# Mutations in a minibinder against MsrB

The target is peptide methionine sulfoxide reductase MsrB.

Target sequence: MQKVVKSNDEWRKALTPEQYEITRQKGTERPFSGKYYDWKEKGIYRCVGCGNPLFSSKTKYDSGSGWPSYYAPYSEESVSEASDNSHDMVRTEVMCQRCGAHLGHVFKDGPPPTGLRYCINSLALQFASANDKESG

Starting binder: QELGRELSKSELLEYEGKYREKFKDEKVRKRFRKFFLRFLSSAKKRDPDAPFTVKSVKKAIKYFEKKIKQ

This is the structural model for those sequences.
């Protein structure tokens, strides 16, 4: 997989200020504020910065947390993980594997089959409908 | 503004109690309590420095109300 590398200025040009804050400055959107926490459409959630497929609607579930939640990534090329010891907490940061965008965190309180909860900022995602992609 | 007012832990529990009592069905009341505690826990895990505001609590409650109508 070919990585996407841009300067901070290039990212600021490509993203809205809110998207930049989330994906390049490791921000967290407020709960129940984003576009996708209650989104039900079938399709693929791509990285807002680089288009990398990150999550499928097939793994999305209603966690009640206020953020879109998934029990697995789209593929082995979707995300990377790193330890996050900020705020005197031990959390696992989730990033886009292609461009390094901060996406959110993964927790071990999720449902079967994985037991994982990928808790993701809507502002890091761009939804692509299955109908739009499969039209023809 | 009033929507941006930050809520203490005791105020959050008071909001939970007030809204829970508005539901007549005991099963819905139990579901609301469980939901609200999960909302508080999840938000703290994601952003421990961010305060809870009246706006954020109202958004969570509105989400719950939509879910029980489905």
């Amino acid at each position: 997989m070919q990585k996407v590398v841009k300067s901070n200025d290039e990212w600021r040009k490509a993203l809205t200020p809110e998207q930049y804050e989330i994906t390049r400055q490791k921000g967290t959107e407020r709960p129940f504020s984003g576009k996708y926490y209650d989104w039900k459409e079938k399709g693929i959630y791509r990285c807002v910065g680089c288009g990398n497929p990150l999550f499928s609607s097939k793994t999305k579930y209603d966690s009640g947390s206020g953020w879109p939640s998934y029990y697995a990534p789209y593929s082995e090329e979707s995300v990377s993980e790193a330890s996050d010891n900020s705020h005197d907490m031990v959390r696992t940061e989730v990033m886009c594997q292609r461009c390094g965008a901060h996406l959110g965190h993964v927790f071990k309180d999720g449902p079967p089959p994985t037991g994982l909860r990928y808790c993701i900022n809507s502002l890091a995602l761009q939804f692509a409908s299955a109908n739009d992609k499969e039209s023809g | 503004q009033e929507l941006g007012r930050e809520l203490s832990k005791s105020e959050l529990l008071e909001y939970e109690g007030k809204y829970r009592e508005k539901f007549k069905d005991e099963k819905v009341r139990k579901r609301f309590r469980k939901f609200f505690l999960r909302f508080l826990s999840s938000a703290k895990k994601r952003d421990p420095d961010a305060p809870f505001t009246v706006k954020s609590v109202k958004k969570a409650i509105k989400y719950f109300e939509k879910k029980i109508k489905q």

Every structure and change in binding described here comes from calculation, and none has been measured.

## 1. Y63M

Q: What happens when binder Y63, on helix 3, becomes methionine?

A: Predicted affinity decreases sharply relative to the parent sequence, meaning the best design so far. Y63 rests against target F32, Y37 and D38, whereas the variant cannot be placed reliably. A flexible chain may be a poor substitute for a flat ring beside these aromatic residues. The mutation is dropped.

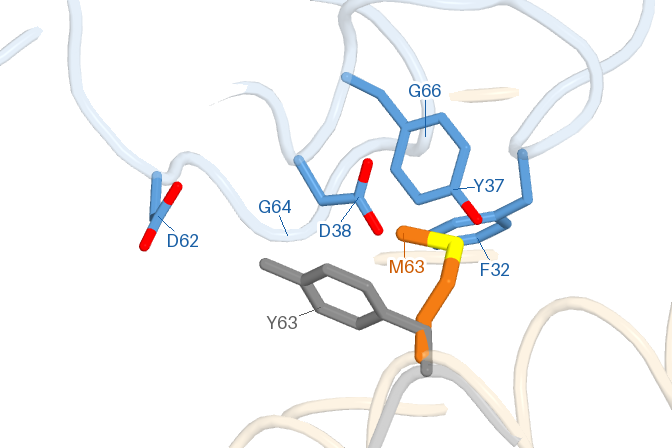
Y63M is laid onto the parent's pose near target F32, Y37 and D38, with the old side chain gray, the new one orange and target residues blue. Throughout, dashed lines are the polar contacts of just the one model drawn; the discussion ignores those that don't recur across predictions.

## 2. F35L and R46K

Q: How do two conservative mutations on helix 2, F35L and R46K, fare together?

A: The calculation strongly disfavors them, and neither is kept. Binder F35 touches target F32 and G64. Binder R46 lies among target T28, W67, F107 and C119, hydrogen bonding to N121 and the C119 backbone. The variant has no dependable pose, and the two effects cannot be separated.

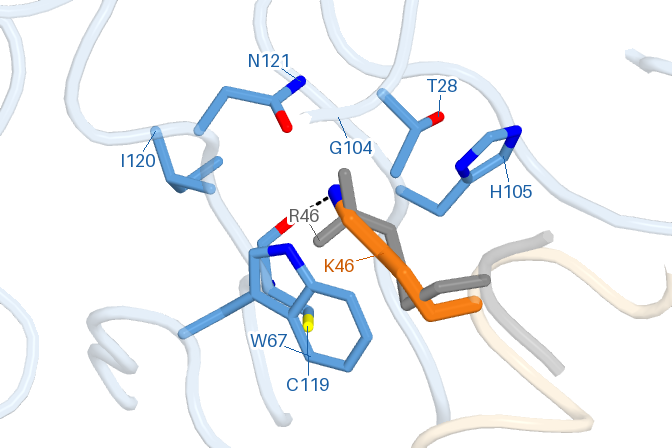
R46K is shown among target T28, W67, H105, C119 and N121.

## 3. S8T and R46I

Q: What if R46I is combined with the loop mutation S8T?

A: By the model, this variant is far less likely to bind, so it is discarded. Binder S8 has no stable target contact, which casts suspicion on R46I. Isoleucine branches near the backbone and may fit poorly beside target W67 and F107, although no trustworthy structure confirms this.

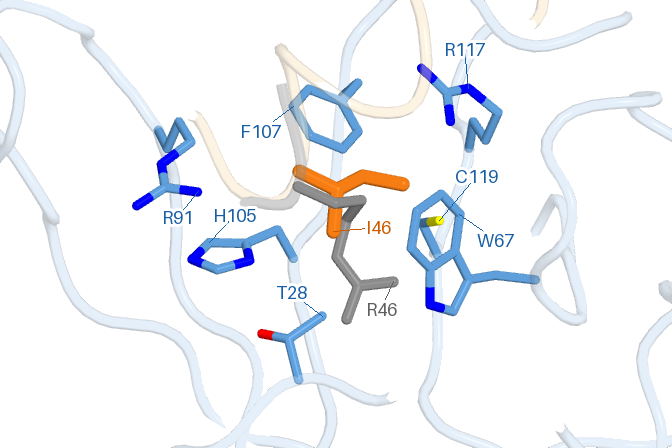
R46I is shown with target T28, W67, R91, F107 and C119.

## 4. R46P and P51R

Q: What follows from R46P on helix 2 together with P51R in the next loop?

A: The predicted effect is strongly negative, and the parent sequence stands. The backbones of binder R46 and P51 hydrogen bond to target R91 and R30, respectively, while the variant's placement is uncertain. Proline may distort the helix, but either mutation could be responsible.

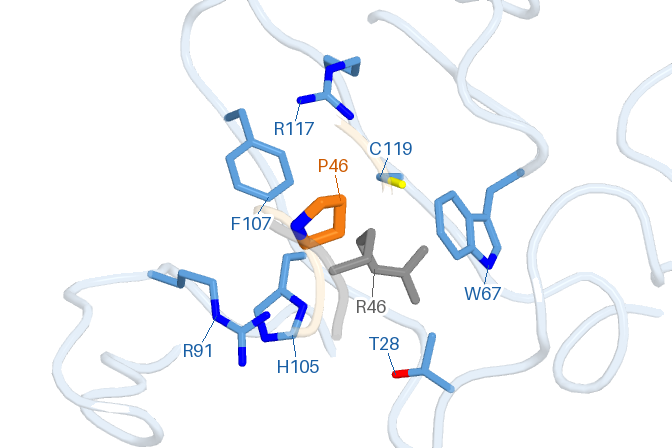
R46P is shown near target T28, W67, R91 and F107.

## 5. R46M

Q: How does R46M perform on its own?

A: Predicted affinity increases greatly, and this variant becomes the parent sequence. M46 gives up arginine's hydrogen bonds to target C119 and N121 but still nestles against T28, W67, F107 and C119. Its backbone hydrogen bonds to target R91 and now T28 as well. Elsewhere, binder P48 gains contact with target R91, and binder Y63 with target G64.

The pocket's largely nonpolar lining probably suits a neutral, unbranched chain, which avoids the cost of burying a charge. This fits MsrB's known role of reducing oxidized methionine.

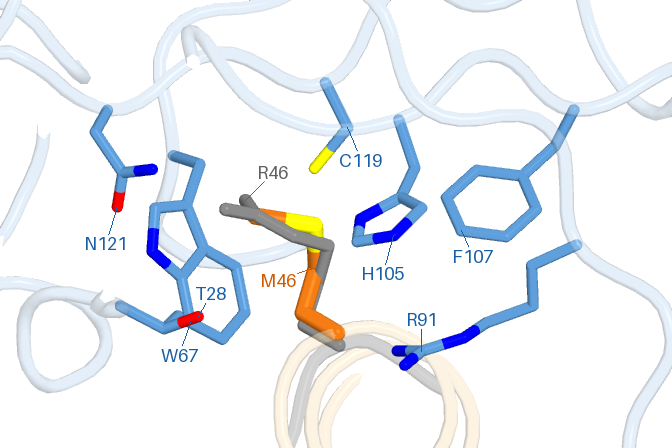
R46M is shown among target T28, W67, F107, C119 and N121.

## 6. S42P

Q: What does proline do in place of binder S42, on helix 2?

A: It is heavily disfavored by the calculation and is rejected. S42 leans on target S65, and no convincing complex emerges after the mutation. Proline lacks the backbone hydrogen that a helix relies on, so it plausibly disrupts the turn leading to binder M46.

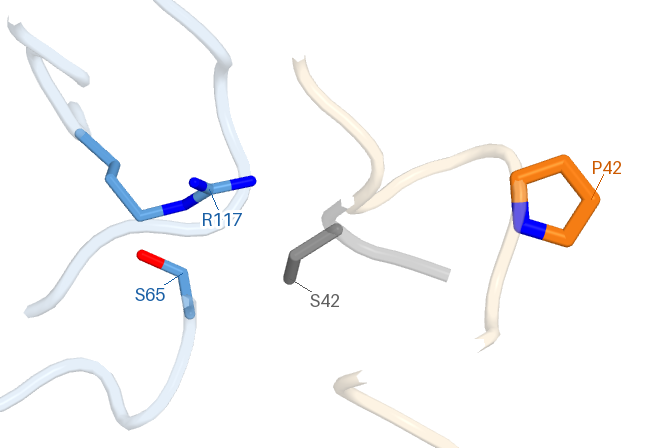
S42P is laid onto the parent's pose beside target S65 and R117.

## 7. A60N

Q: What is the effect of A60N, on helix 3?

A: Predicted affinity decreases steeply, so alanine stays. Both residues touch target F32, but with asparagine present, binder F35 loses its own contact with that ring. A larger, polar side chain likely disturbs the nonpolar cluster around it.

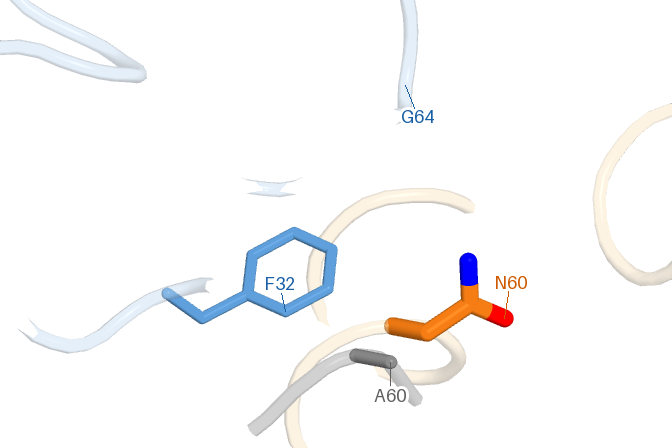
A60N is shown next to target F32 and G64.

## 8. F39K

Q: How does the design respond to F39K, on helix 2?

A: The model makes binding much less likely, and the mutation is dropped. Binder F39 covers target P31 and F32, whereas the lysine variant finds no clear position on the target. A charged chain is presumably a poor partner for these nonpolar rings.

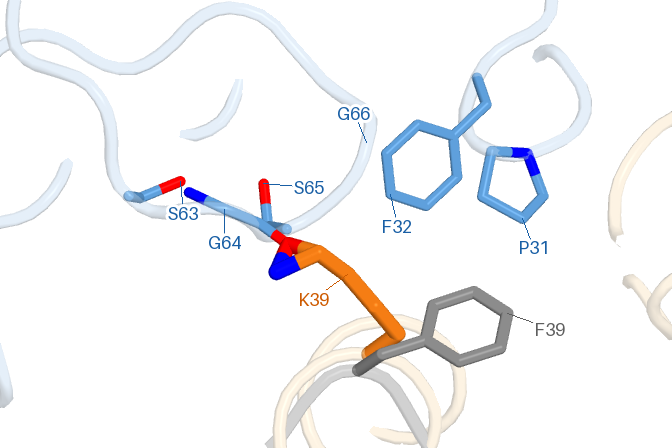
F39K is shown with target P31, F32, G64 and S65.

## 9. K59R

Q: What comes of exchanging one positive residue for another on helix 3, with K59R?

A: The predicted effect is positive, and K59R joins the parent sequence. Lysine touches target F32, while arginine reaches S33 too. Since the charge is unchanged, the gain may come from arginine's greater reach and broad, flat tip.

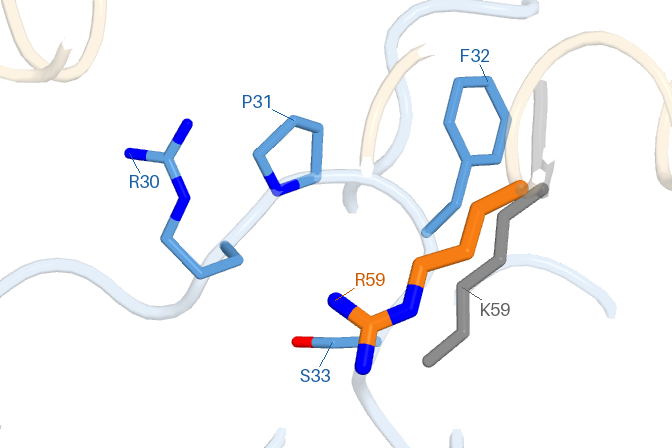
K59R is shown beside target R30, P31, F32 and S33.

## 10. E2D

Q: What happens with E2D, in the binder's opening loop?

A: Predicted affinity is about the same, and E2 is retained. Neither acidic residue makes lasting contact with the target, which probably explains why length matters little.

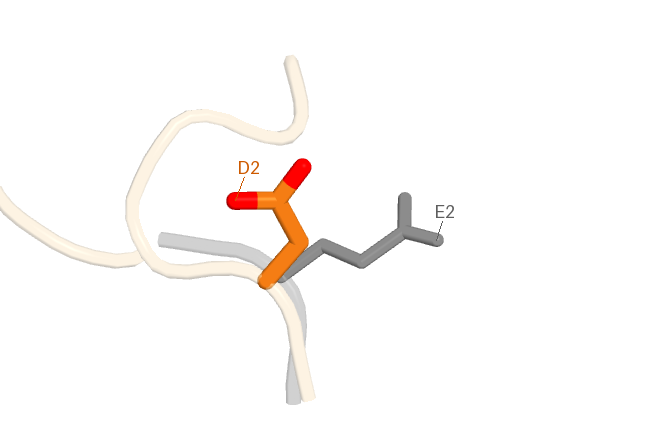
E2D is shown with no target residue close enough to draw.

## 11. R38G and S56D

Q: How do R38G on helix 2 and S56D on helix 3 fare together?

A: The calculation favors the pair, and both are carried forward. Binder R38 only grazes target S63, and glycine makes no stable contact. Binder S56 brushes target R30, whereas D56 forms a salt bridge with it. Binder R59 also gains a hydrogen bond to the target P31 backbone, while binder P51 loses its backbone bond to target R30. The new charge pair is a plausible cause, but neither mutation is tested alone.

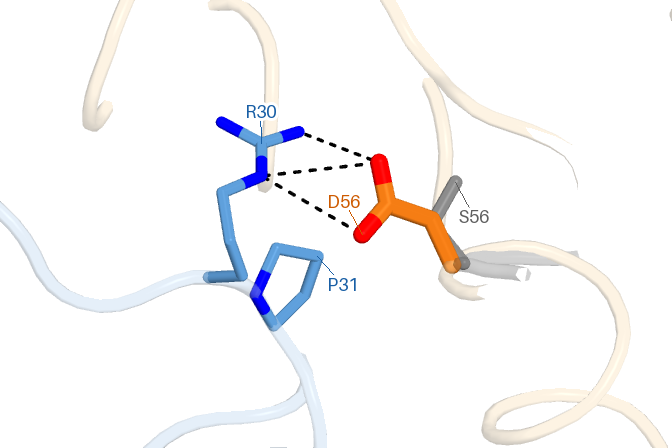
S56D is shown with target R30 and P31.

## 12. K69S

Q: What does K69S do at the end of helix 3?

A: The predicted effect is roughly neutral, leaving the parent sequence unchanged. Neither lysine nor serine engages the target consistently, so this charge seems to contribute little.

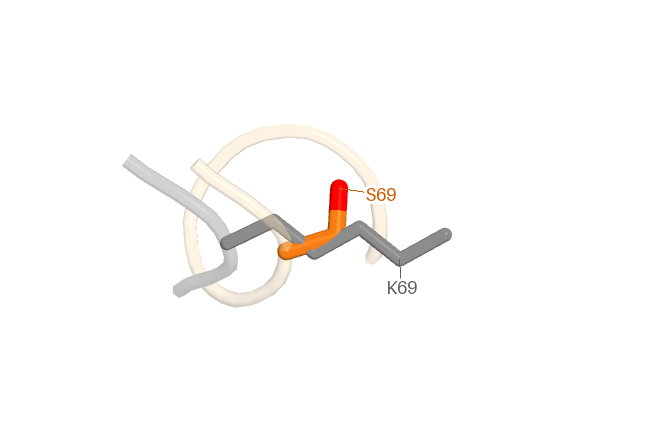
K69S is shown with no target residue in drawing range.

## 13. E21G

Q: What if binder E21, on helix 1, becomes glycine?

A: By the model, binding is about as likely as before, and the mutation is not adopted. Glycine can weaken a helix, but no clear cost appears here, where neither residue holds a target contact.

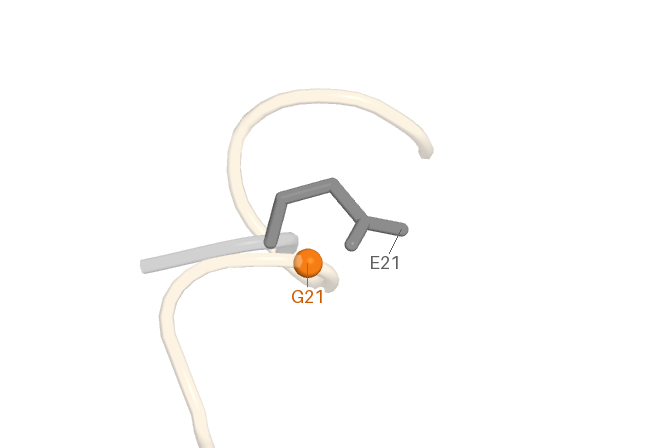
E21G is shown without target residues, as none lies near enough.

## 14. P48S and R59E

Q: What results from P48S in the loop after helix 2, combined with R59E on helix 3?

A: Predicted affinity decreases, and both are discarded. Binder P48 touches target H87, M89 and R91, of which serine keeps only M89. Binder R59, despite the nearby positive charge of target R30, lies along F32 and S33 and hydrogen bonds to the P31 and F32 backbone. Glutamate cannot donate those bonds and scarcely reaches target F32. Either set of losses could explain the result.

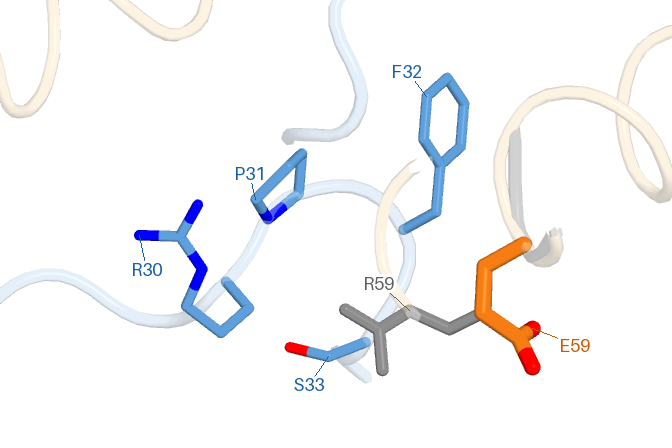
R59E is shown near target R30, P31, F32 and S33.

## 15. A50I

Q: How does A50I, in the same loop, affect the design?

A: The calculation has no real preference, so A50 stays. Alanine skims target R30, while isoleucine presses against R30 and P31. Binder P51 regains its backbone bond to target R30, and binder D56 and Y63 pick up contacts with target P31 and D38, respectively. However, binder M46 loses touch with target F107, which may offset the gains.

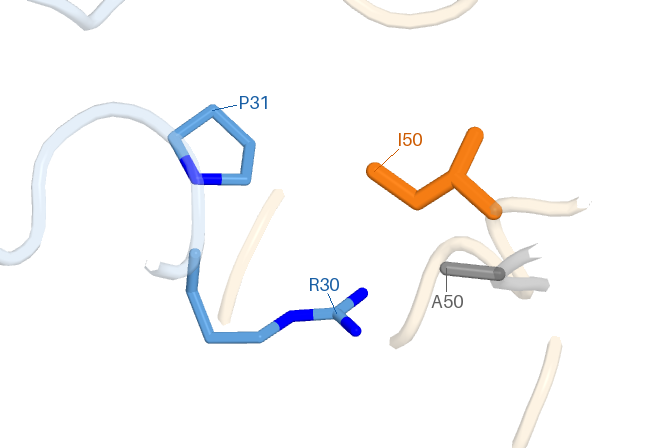
A50I is shown beside target R30 and P31.

## 16. D47E and P48R

Q: What happens when the neighboring loop mutations D47E and P48R are combined?

A: The predicted effect is large and negative, and neither is kept. Binder E47 preserves aspartate's contact with target T28 and salt bridge with R30. Binder R48 touches target D88 and M89 and hydrogen bonds to the H87 backbone, but loses proline's packing against H87 and R91. Elsewhere, binder P51 bonds to target R30 and binder D56 touches target P31, while binder K67 loses a salt bridge with target D38.

The new arginine sits close to target R91, so repulsion is a reasonable suspect, although the pair does not isolate it.

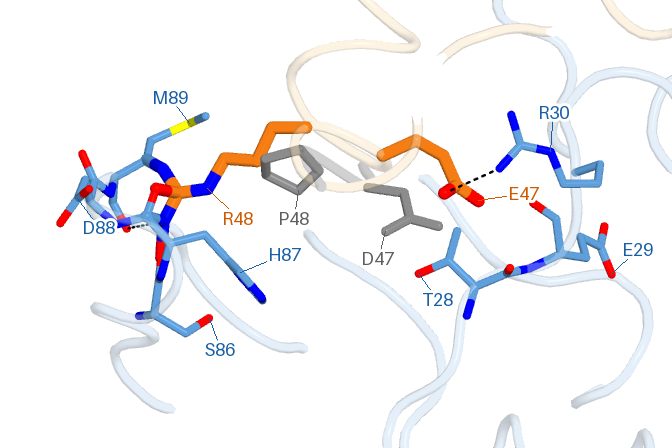
D47E and P48R are shown with target T28, R30, H87, D88 and M89.

## 17. K45Q

Q: What is the effect of K45Q, on helix 2?

A: Predicted affinity hardly moves, and lysine is retained. Both residues touch target F107 and make a backbone hydrogen bond to target R91. Glutamine gives up the salt bridge with target D109 but replaces a like-charge encounter with target R117 by a hydrogen bond. These changes may cancel.

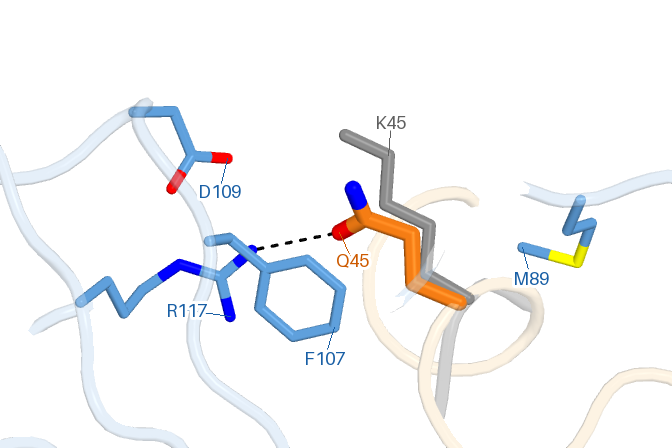
K45Q is shown among target M89, F107, D109 and R117.

## 18. S42L and Y63F

Q: How do S42L on helix 2 and Y63F on helix 3 fare together?

A: The model finds binding about equally likely, and the parent sequence stands. Binder L42 keeps serine's contact with target S65 and adds R117. Binder F63 stays against target F32 and Y37, exchanges contact with G64 for D38, and loses tyrosine's hydrogen bond to D62.

Binder D56 gains contact with target P31, while binder M46, R59 and K67 lose their links to target F107, P31 and D38, respectively. Set beside Y63M, this suggests that the ring matters more than its hydroxyl, though S42L could be masking a cost.

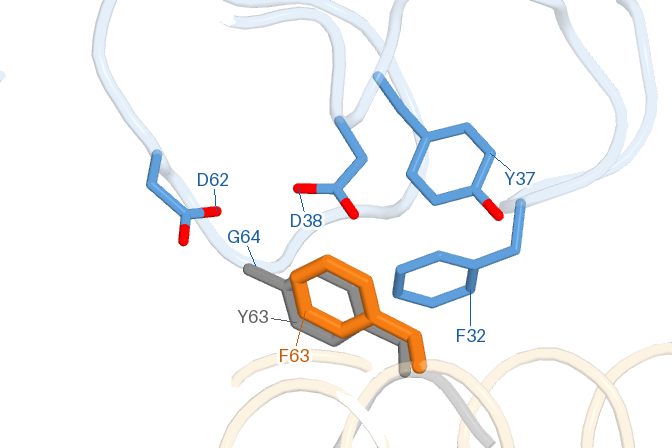
Y63F is shown with target F32, Y37, D38, D62 and G64.

## The final design

The best design overall carries R38G, R46M, S56D and K59R. The calculation strongly favors it over the starting binder, and its interface is predicted with confidence.

Final sequence: QELGRELSKSELLEYEGKYREKFKDEKVRKRFRKFFLGFLSSAKKMDPDAPFTVKDVKRAIKYFEKKIKQ

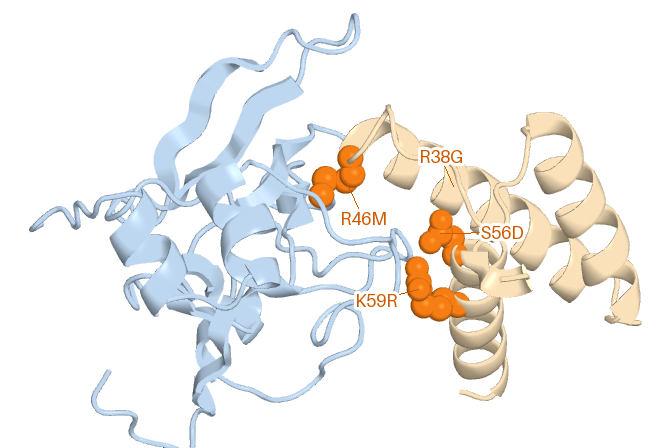
The final complex is shown with the target pale blue, the binder pale orange and the side chains that differ from the start as orange spheres.

## What MsrB wants from a binder

Above all, the predictions favor methionine at binder position 46, in the pocket lined by target T28, W67, F107 and C119. Arginine is much less favorable there, and lysine, isoleucine and proline all appear in strongly disfavored variants, each with a second mutation.

Around target F32, the predictions favor aromatic rings at binder positions 39 and 63, a small alanine at 60, and arginine at 59 to reach along the target backbone. Binder F35 also belongs to this cluster, though it is never tested alone. Paired mutations give more tentative support to aspartate at binder position 56, facing target R30, and proline at binder position 48, against target H87, M89 and R91.

The calculations argue against proline within helix 2, charged or bulkier polar replacements for binder F39 and A60, and possibly a positive charge at binder position 48 or a negative one at 59. The single mutations away from the interface change predicted binding little, and extra contacts at its edge bring no clear gain when others are lost along the way.